Researcher: The target is the cobalamin biosynthesis protein CbiX from Bacillota, possibly one domain of it: MKEGIILLGHGSRREEANQEIHQMAKNIQERNPEGLYEVGFLSFGEPNIGDAAKRLIKKGVEKIIVMPMFLVTGNHIKRDIPSRLMMLKTTHPDVVFVLAKHFGPHPGILDIVEDRIKEAQAL

The starting binder is a nanobody: QVQLVEYGGGSVQAGGYLRLSCVASGSINSSYIMGWYRQAPGKERELVASILSNGGANYADSVKGRFTISRDNAKNTVYLQMNSLKPEDTAVYYCAAFNIRNFNKEYWGQGTQVTVSS

Predicted structure:
């Protein structure tokens, strides 16, 4: 089953925030050249999650993993993303949609926290 | 295992109202989003309304302002209040539930007919 990944950001009218999501997508694509990655946004920003899904489907993707680029849980994790995926499943009934966990208290995130604190301590 | 049964379908004149209910048996929990779909003869099935375990609701544009989805967690029941009905609302209405982590884990009711005459 051919898989694709949507790196899903909230979306902001402030383009610099959206560009951080795009940069992360570029970086993970470089690490996994054979992977199929698209960026998507819930609110402001391009492409929206629907357009991101269409792009993957045009490439022959049969399973879409949605990766929420969110640090903590909230209404987007609990409400908005599931509602959008229900709509996408209705539009693309032959595609498998899976929602990955957001970052949360993952050990990798804790490593980043410690690194950033150390950088600040050296100032 | 989840089983869904729809109630409340029937015939009404345009401008009338109906209330559908969907009773879930088995384990429906916060891991599922529920909704109502409809399918008219010769048309594709469309999403009408959806509701999360916390009560958050979404509606198709064609029914916004006329239909209200709600749920009663104690009765394990989801409702669709349909007001200001139009002949275009005539369809079989299906209750559905999807796992929010894997939308291929899905359950459907058998459907209930709604007919709106002019």
């Amino acid at each position: 089953m051919k898989e694709g990944i949507i790196l899903l950001g909230h979306g902001s009218r402030r383009e610099e925030a959206n560009q951080e999501i795009h940069q992360m997508a570029k970086n993970i694509q470089e690490r996994n050249p054979e992977g199929l990655y698209e960026v998507g946004f819930l609110s402001f920003g391009e492409p929206n999650i629907g357009d991101a899904a269409k792009r993957l489907i045009k490439k022959g993707v049969e399973k879409i993993i949605v990766m929420p680029m969110f640090l903590v849980t909230g209404n987007h994790i609990k409400r908005d993303i599931p509602s959008r995926l229900m709509m996408l499943k209705t539009t693309h009934p032959d595609v498998v949609f899976v929602l990955a966990k957001h970052f949360g208290p993952h050990p990798g995130i804790l490593d980043i926290v410690e690194d950033r604190i150390k950088e600040a301590q050296a100032l | 295992q989840v089983q869904l049964v729809e109630y409340g379908g029937g015939s009404v004149q345009a401008g009338g109202y109906l209330r559908l209910s969907c009773v879930a048996s088995g384990s429906i929990n916060s891991s599922y989003i529920m909704g109502w779909y409809r399918q008219a003869p010769g048309k594709e099935r469309e999403l009408v309304a959806s509701i999360l375990s916390n009560g958050g609701a979404n509606y198709a544009d064609s029914v916004k302002g006329r239909f209200t989805i709600s749920r009663d967690n104690a009765k394990n029941t989801v409702y669709l209040q349909m007001n200001s009905l139009k002949p275009e609302d005539t369809a079989v209405y299906y209750c559905a539930a999807f796992n929010i982590r894997n939308f291929n884990k899905e359950y459907w009711g058998q459907g209930t007919q709604v007919t709106v005459s002019s």

Where does it sit?

Modeller: On a helical stretch of the target from Lys78 to Thr90, and on the neighbouring strand, Val96 to Leu99. It uses all three CDR loops and part of its framework. Numbering is sequential along each chain, without an antibody scheme. Every structure and binding effect here is computed, not measured.

Researcher: What happens with F98N and F103N, both in CDR3?

Modeller: The pair is predicted to be very damaging, and no reliable pose emerges. In the baseline, our best design so far, both rings touch the target's Met86. Phe103 also meets its Pro82, Leu85 and Lys89, and hydrogen-bonds backbone to backbone with its Phe97. Small, polar asparagines probably cannot cover this largely greasy surface.

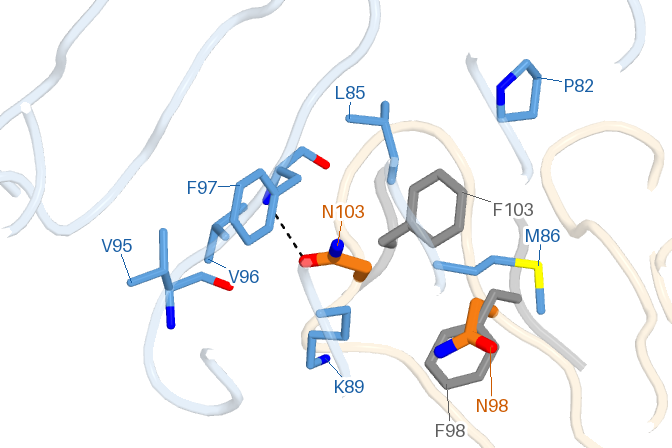
F98N and F103N near the target's Pro82, Leu85, Met86 and Lys89, with old side chains gray, new ones orange and target residues blue. Throughout, dashed lines are the polar contacts of just the one model drawn; a bond that most other predictions lack is treated as absent in the text.

Researcher: And F98I, R101M and N102W, in the same loop?

Modeller: This is a far poorer predicted binder, with no trustworthy placement. The edits remove the ring on the target's Met86, replace an arginine that hydrogen-bonds to its Leu99 backbone, and add bulk where Asn102 only grazed the strand. Any of them could be responsible.

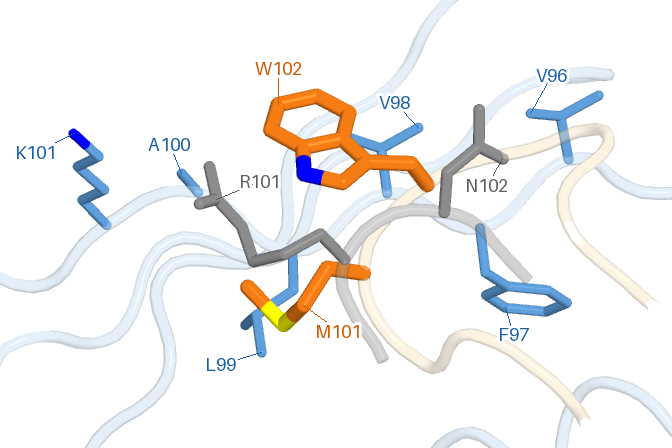
R101M and N102W, laid onto the baseline pose, beside target residues Val96 to Lys101.

Researcher: What about N54D, in CDR2?

Modeller: It is predicted to be highly advantageous and becomes the baseline. Asn54 brushed the target's Arg79, Asp54 brushes its Lys78, and the binder's Asn58 gains packing against the target's Ser83. These light contacts hardly explain the gain, but a negative charge plausibly suits the two positive neighbours.

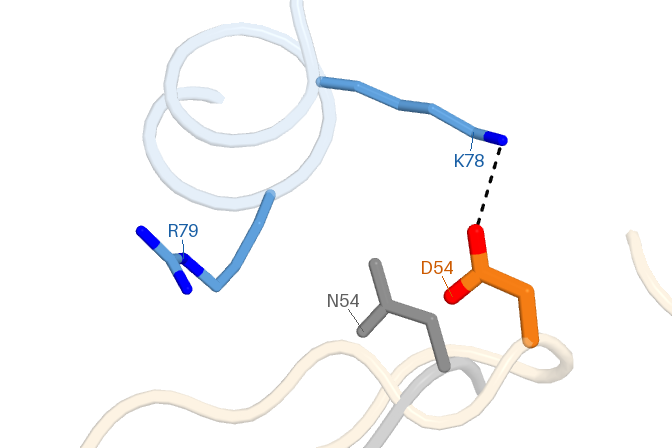
N54D beside the target's Lys78 and Arg79.

Researcher: Next, G56W in CDR2 with F103N?

Modeller: That makes a much poorer predicted binder. Gly56 only skimmed the target's Arg79, and neither new residue keeps a steady contact. The pose moves, and the binder's Leu47, Leu52 and Asn58 lose contacts along the helix. Losing the Phe103 ring is a likely cause, though the tryptophan may contribute.

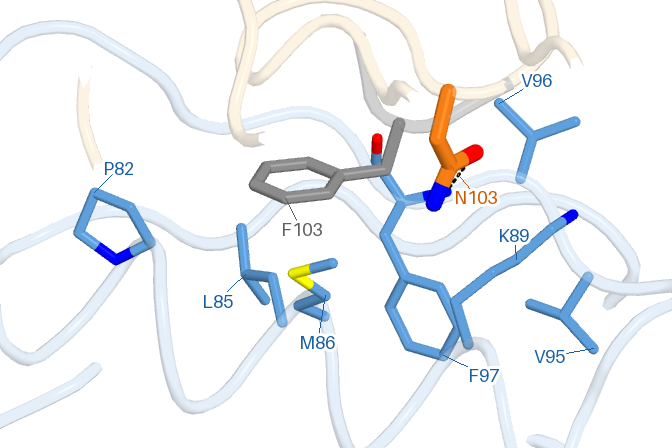
F103N near the target's Pro82, Leu85, Met86, Lys89 and Phe97.

Researcher: How do L52T, N58Y and N104D fare together?

Modeller: They give a better predicted binder, and all three carry forward. In CDR3, Asp104 turns a hydrogen bond with the target's Lys89 into a salt bridge. Thr52 keeps the target's Arg79 but releases Pro82, while Tyr58 moves from Arg79 and Ser83 to Met87. The binder's Asp54 now forms a salt bridge, a backbone hydrogen bond and packing with Arg79. The charge pairs may explain the gain, but no edit is isolated.

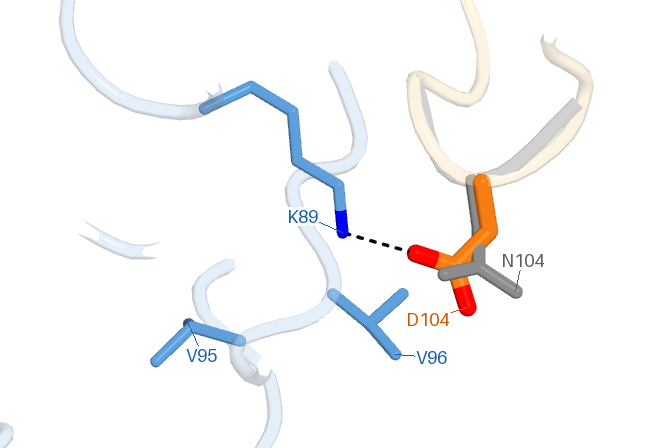
N104D beside the target's Lys89, Val95 and Val96.

Researcher: What does F103V do alone?

Modeller: It is predicted to be severely damaging, leaving no dependable pose. Valine is hydrophobic, but presumably too short to span the target's Pro82, Leu85, Met86 and Lys89 as the ring does.

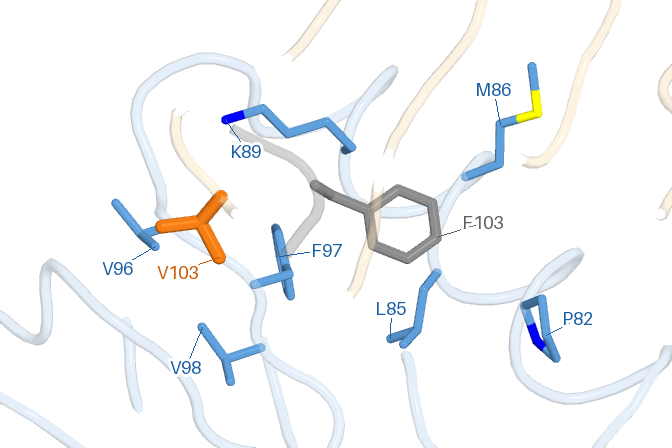
F103V, laid onto the baseline pose, near the target's Pro82, Leu85, Met86 and Lys89.

Researcher: And I33S, in CDR1?

Modeller: The result is a far poorer predicted binder. Ile33 rests against the target's Pro82, Ser83 and Met86, whereas serine merely grazes Pro82 and Met86. The lost nonpolar bulk probably leaves a gap.

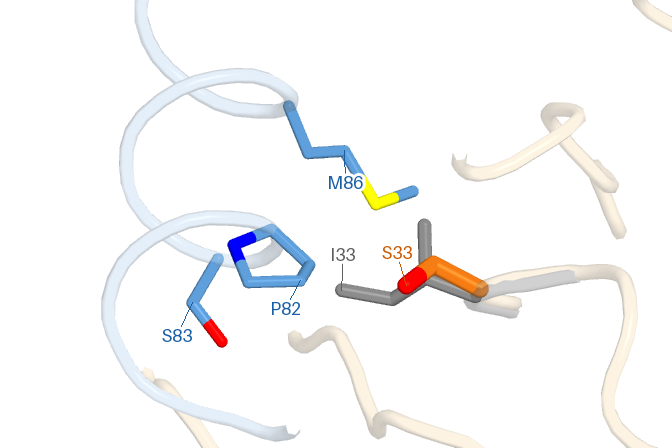
I33S facing the target's Pro82, Ser83 and Met86.

Researcher: What about I33V?

Modeller: It is predicted to be damaging, though less so than serine. Valine keeps the target's Met86 but loses Pro82 and Ser83, suggesting that isoleucine's extra carbon supplies useful reach.

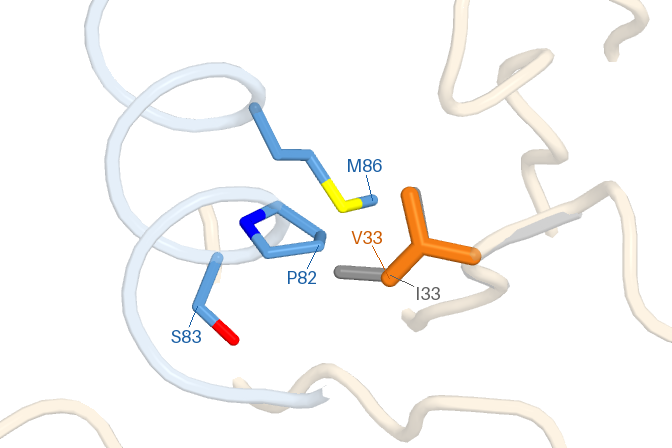
I33V facing the target's Pro82, Ser83 and Met86.

Researcher: What does D54N do?

Modeller: This reversal is predicted to be very damaging. Asn54 still lies against the target's Arg79, but the salt bridge and backbone hydrogen bond disappear. Since the two side chains are so similar in shape, charge is the likely difference.

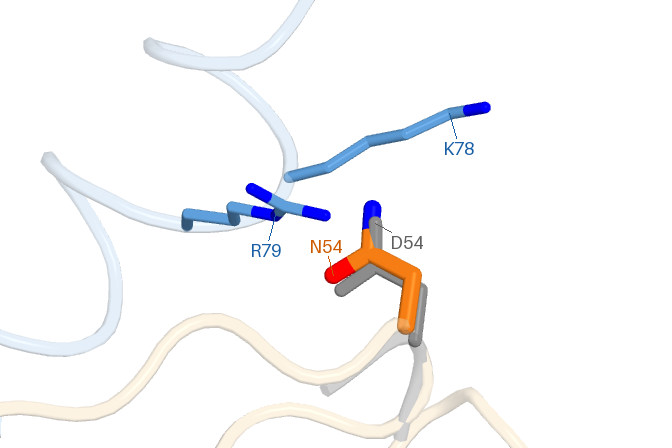
D54N beside the target's Lys78 and Arg79.

Researcher: How about I33M, T52E and N102W, one in each CDR?

Modeller: Together they make a much poorer predicted binder that cannot be placed with confidence. Flexible methionine replaces the branched side chain on the target's helix, a longer, charged glutamate replaces threonine at its Arg79, and tryptophan enlarges a residue skimming its strand. Their effects cannot be separated.

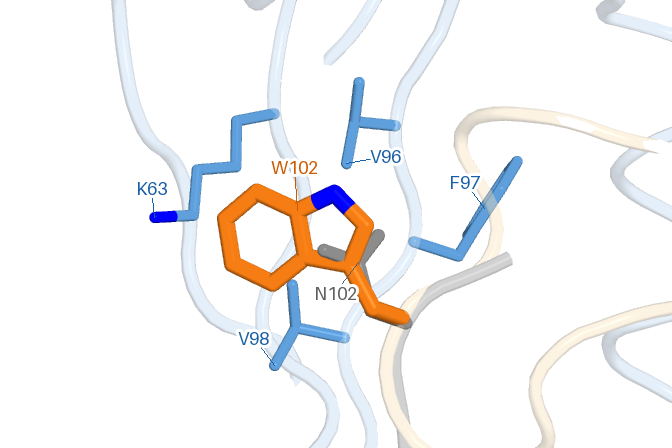
N102W with the target's Lys63, Val96, Phe97 and Val98.

Researcher: And I33Y, S50T and N102T?

Modeller: The combination is predicted to be heavily damaging, again without a credible pose. The binder's Ile33 and Ser50 both touch the target's Met86, so enlarging them may crowd it. A contribution from Thr102, replacing a light contact with the strand, cannot be excluded.

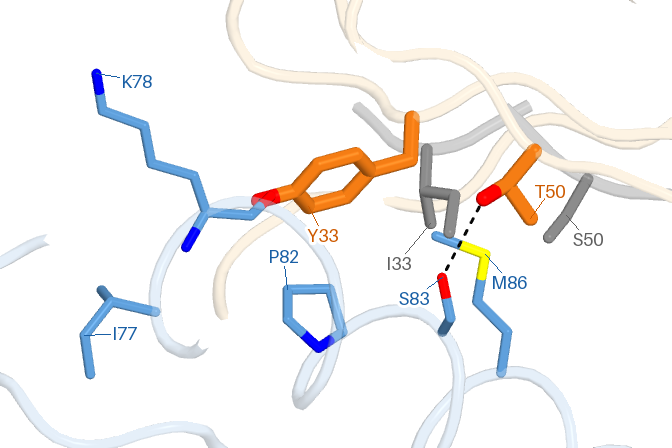
I33Y and S50T near the target's Pro82, Ser83 and Met86.

Researcher: What comes of D54L?

Modeller: A far poorer predicted binder. Leucine leans on the target's Lys78 and gives up all of aspartate's interactions with Arg79. As with asparagine, packing apparently cannot make up for the missing charge.

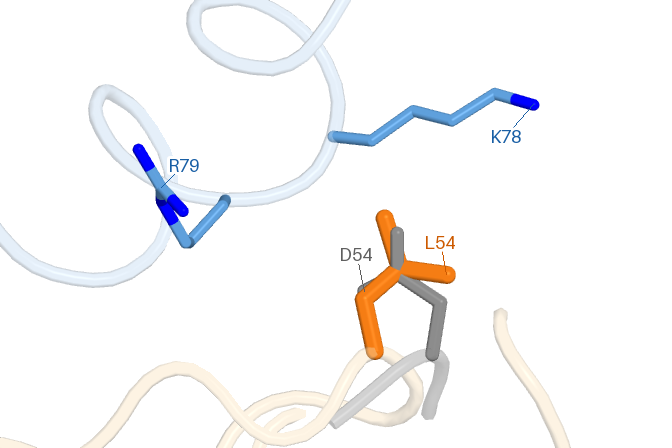
D54L beside the target's Lys78 and Arg79.

Researcher: And T52Y, in CDR2?

Modeller: It is predicted to be strongly damaging. Position 52 switches from the target's Arg79 to Lys78. The binder's Tyr37, Ser50 and Tyr58 gain helix contacts, but its Ile33 loses Ser83, and its Asp54 loses packing and the backbone hydrogen bond with Arg79. The large ring seems to disturb its neighbours' fit.

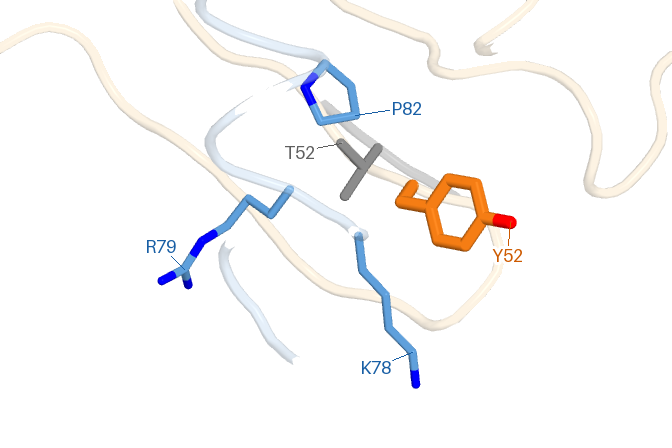
T52Y near the target's Lys78, Arg79 and Pro82.

Researcher: What about Y58N in CDR2 with E106Q in CDR3?

Modeller: The pair is predicted to be advantageous and joins the baseline. Position 58 trades packing on the target's Met87 for a faint touch on Ser83, while Gln106, like the glutamate before it, only brushes the target's Lys89. The contacts do not explain the gain, and neither edit can be credited alone.

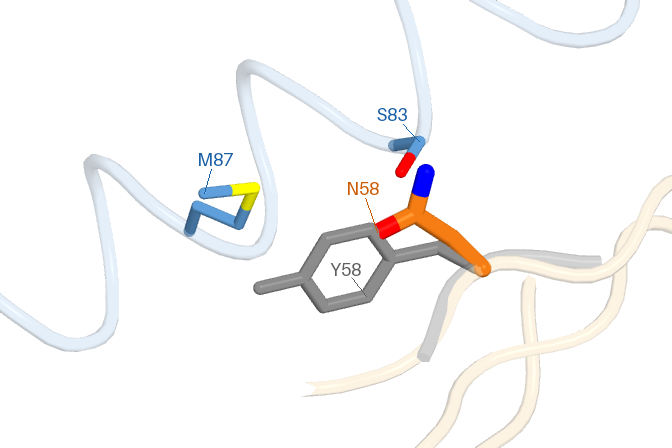
Y58N near the target's Ser83 and Met87.

Researcher: And F103I?

Modeller: That is a much poorer predicted binder. Isoleucine keeps the target's Leu85, Met86, Lys89 and the backbone bond to Phe97, and adds packing on Phe97, but misses Pro82. The binder's Ile33, Tyr37 and Leu47 also lose contacts with the helix. The ring's breadth may help seat the whole interface.

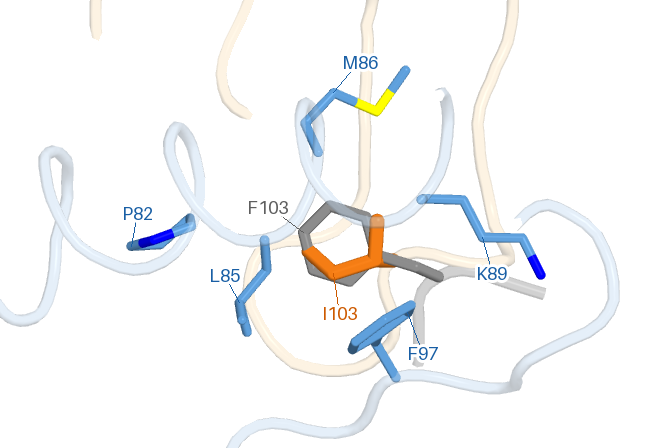
F103I near the target's Pro82, Leu85, Met86, Lys89 and Phe97.

Researcher: Which design is best overall?

Modeller: The one carrying L52T, N54D, N104D and E106Q, with position 58 back to asparagine. It is a far better predicted binder than the start, and its interface is modelled with confidence: QVQLVEYGGGSVQAGGYLRLSCVASGSINSSYIMGWYRQAPGKERELVASITSDGGANYADSVKGRFTISRDNAKNTVYLQMNSLKPEDTAVYYCAAFNIRNFDKQYWGQGTQVTVSS

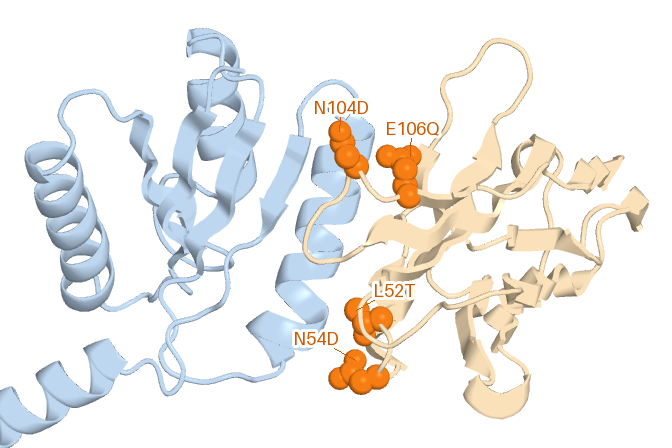
The final complex, with the target pale blue, the binder pale orange and side chains that differ from the start as orange spheres.

Researcher: So what does this target want from a binder?

Modeller: The predictions favor a hydrophobic centre flanked by negative charges. In the centre, the binder's Phe103 and Ile33 cover the target's Pro82 and Met86, and the smaller replacements tried at either position fare worse. The binder's Tyr37, Leu47, Ser50 and Phe98 also surround Met86, while the backbones of its Arg101 and Phe103 pair with the target's strand, though these contacts are not tested individually.

On one flank, the predictions clearly favor Asp54 against the target's Arg79, with a compact neighbour such as Thr52. On the other, Asp104 pairs with the target's Lys89, although its benefit is seen only alongside other edits. Avoid shrinking the side chains at 33 and 103, removing the charge at 54, or putting a bulky ring at 52.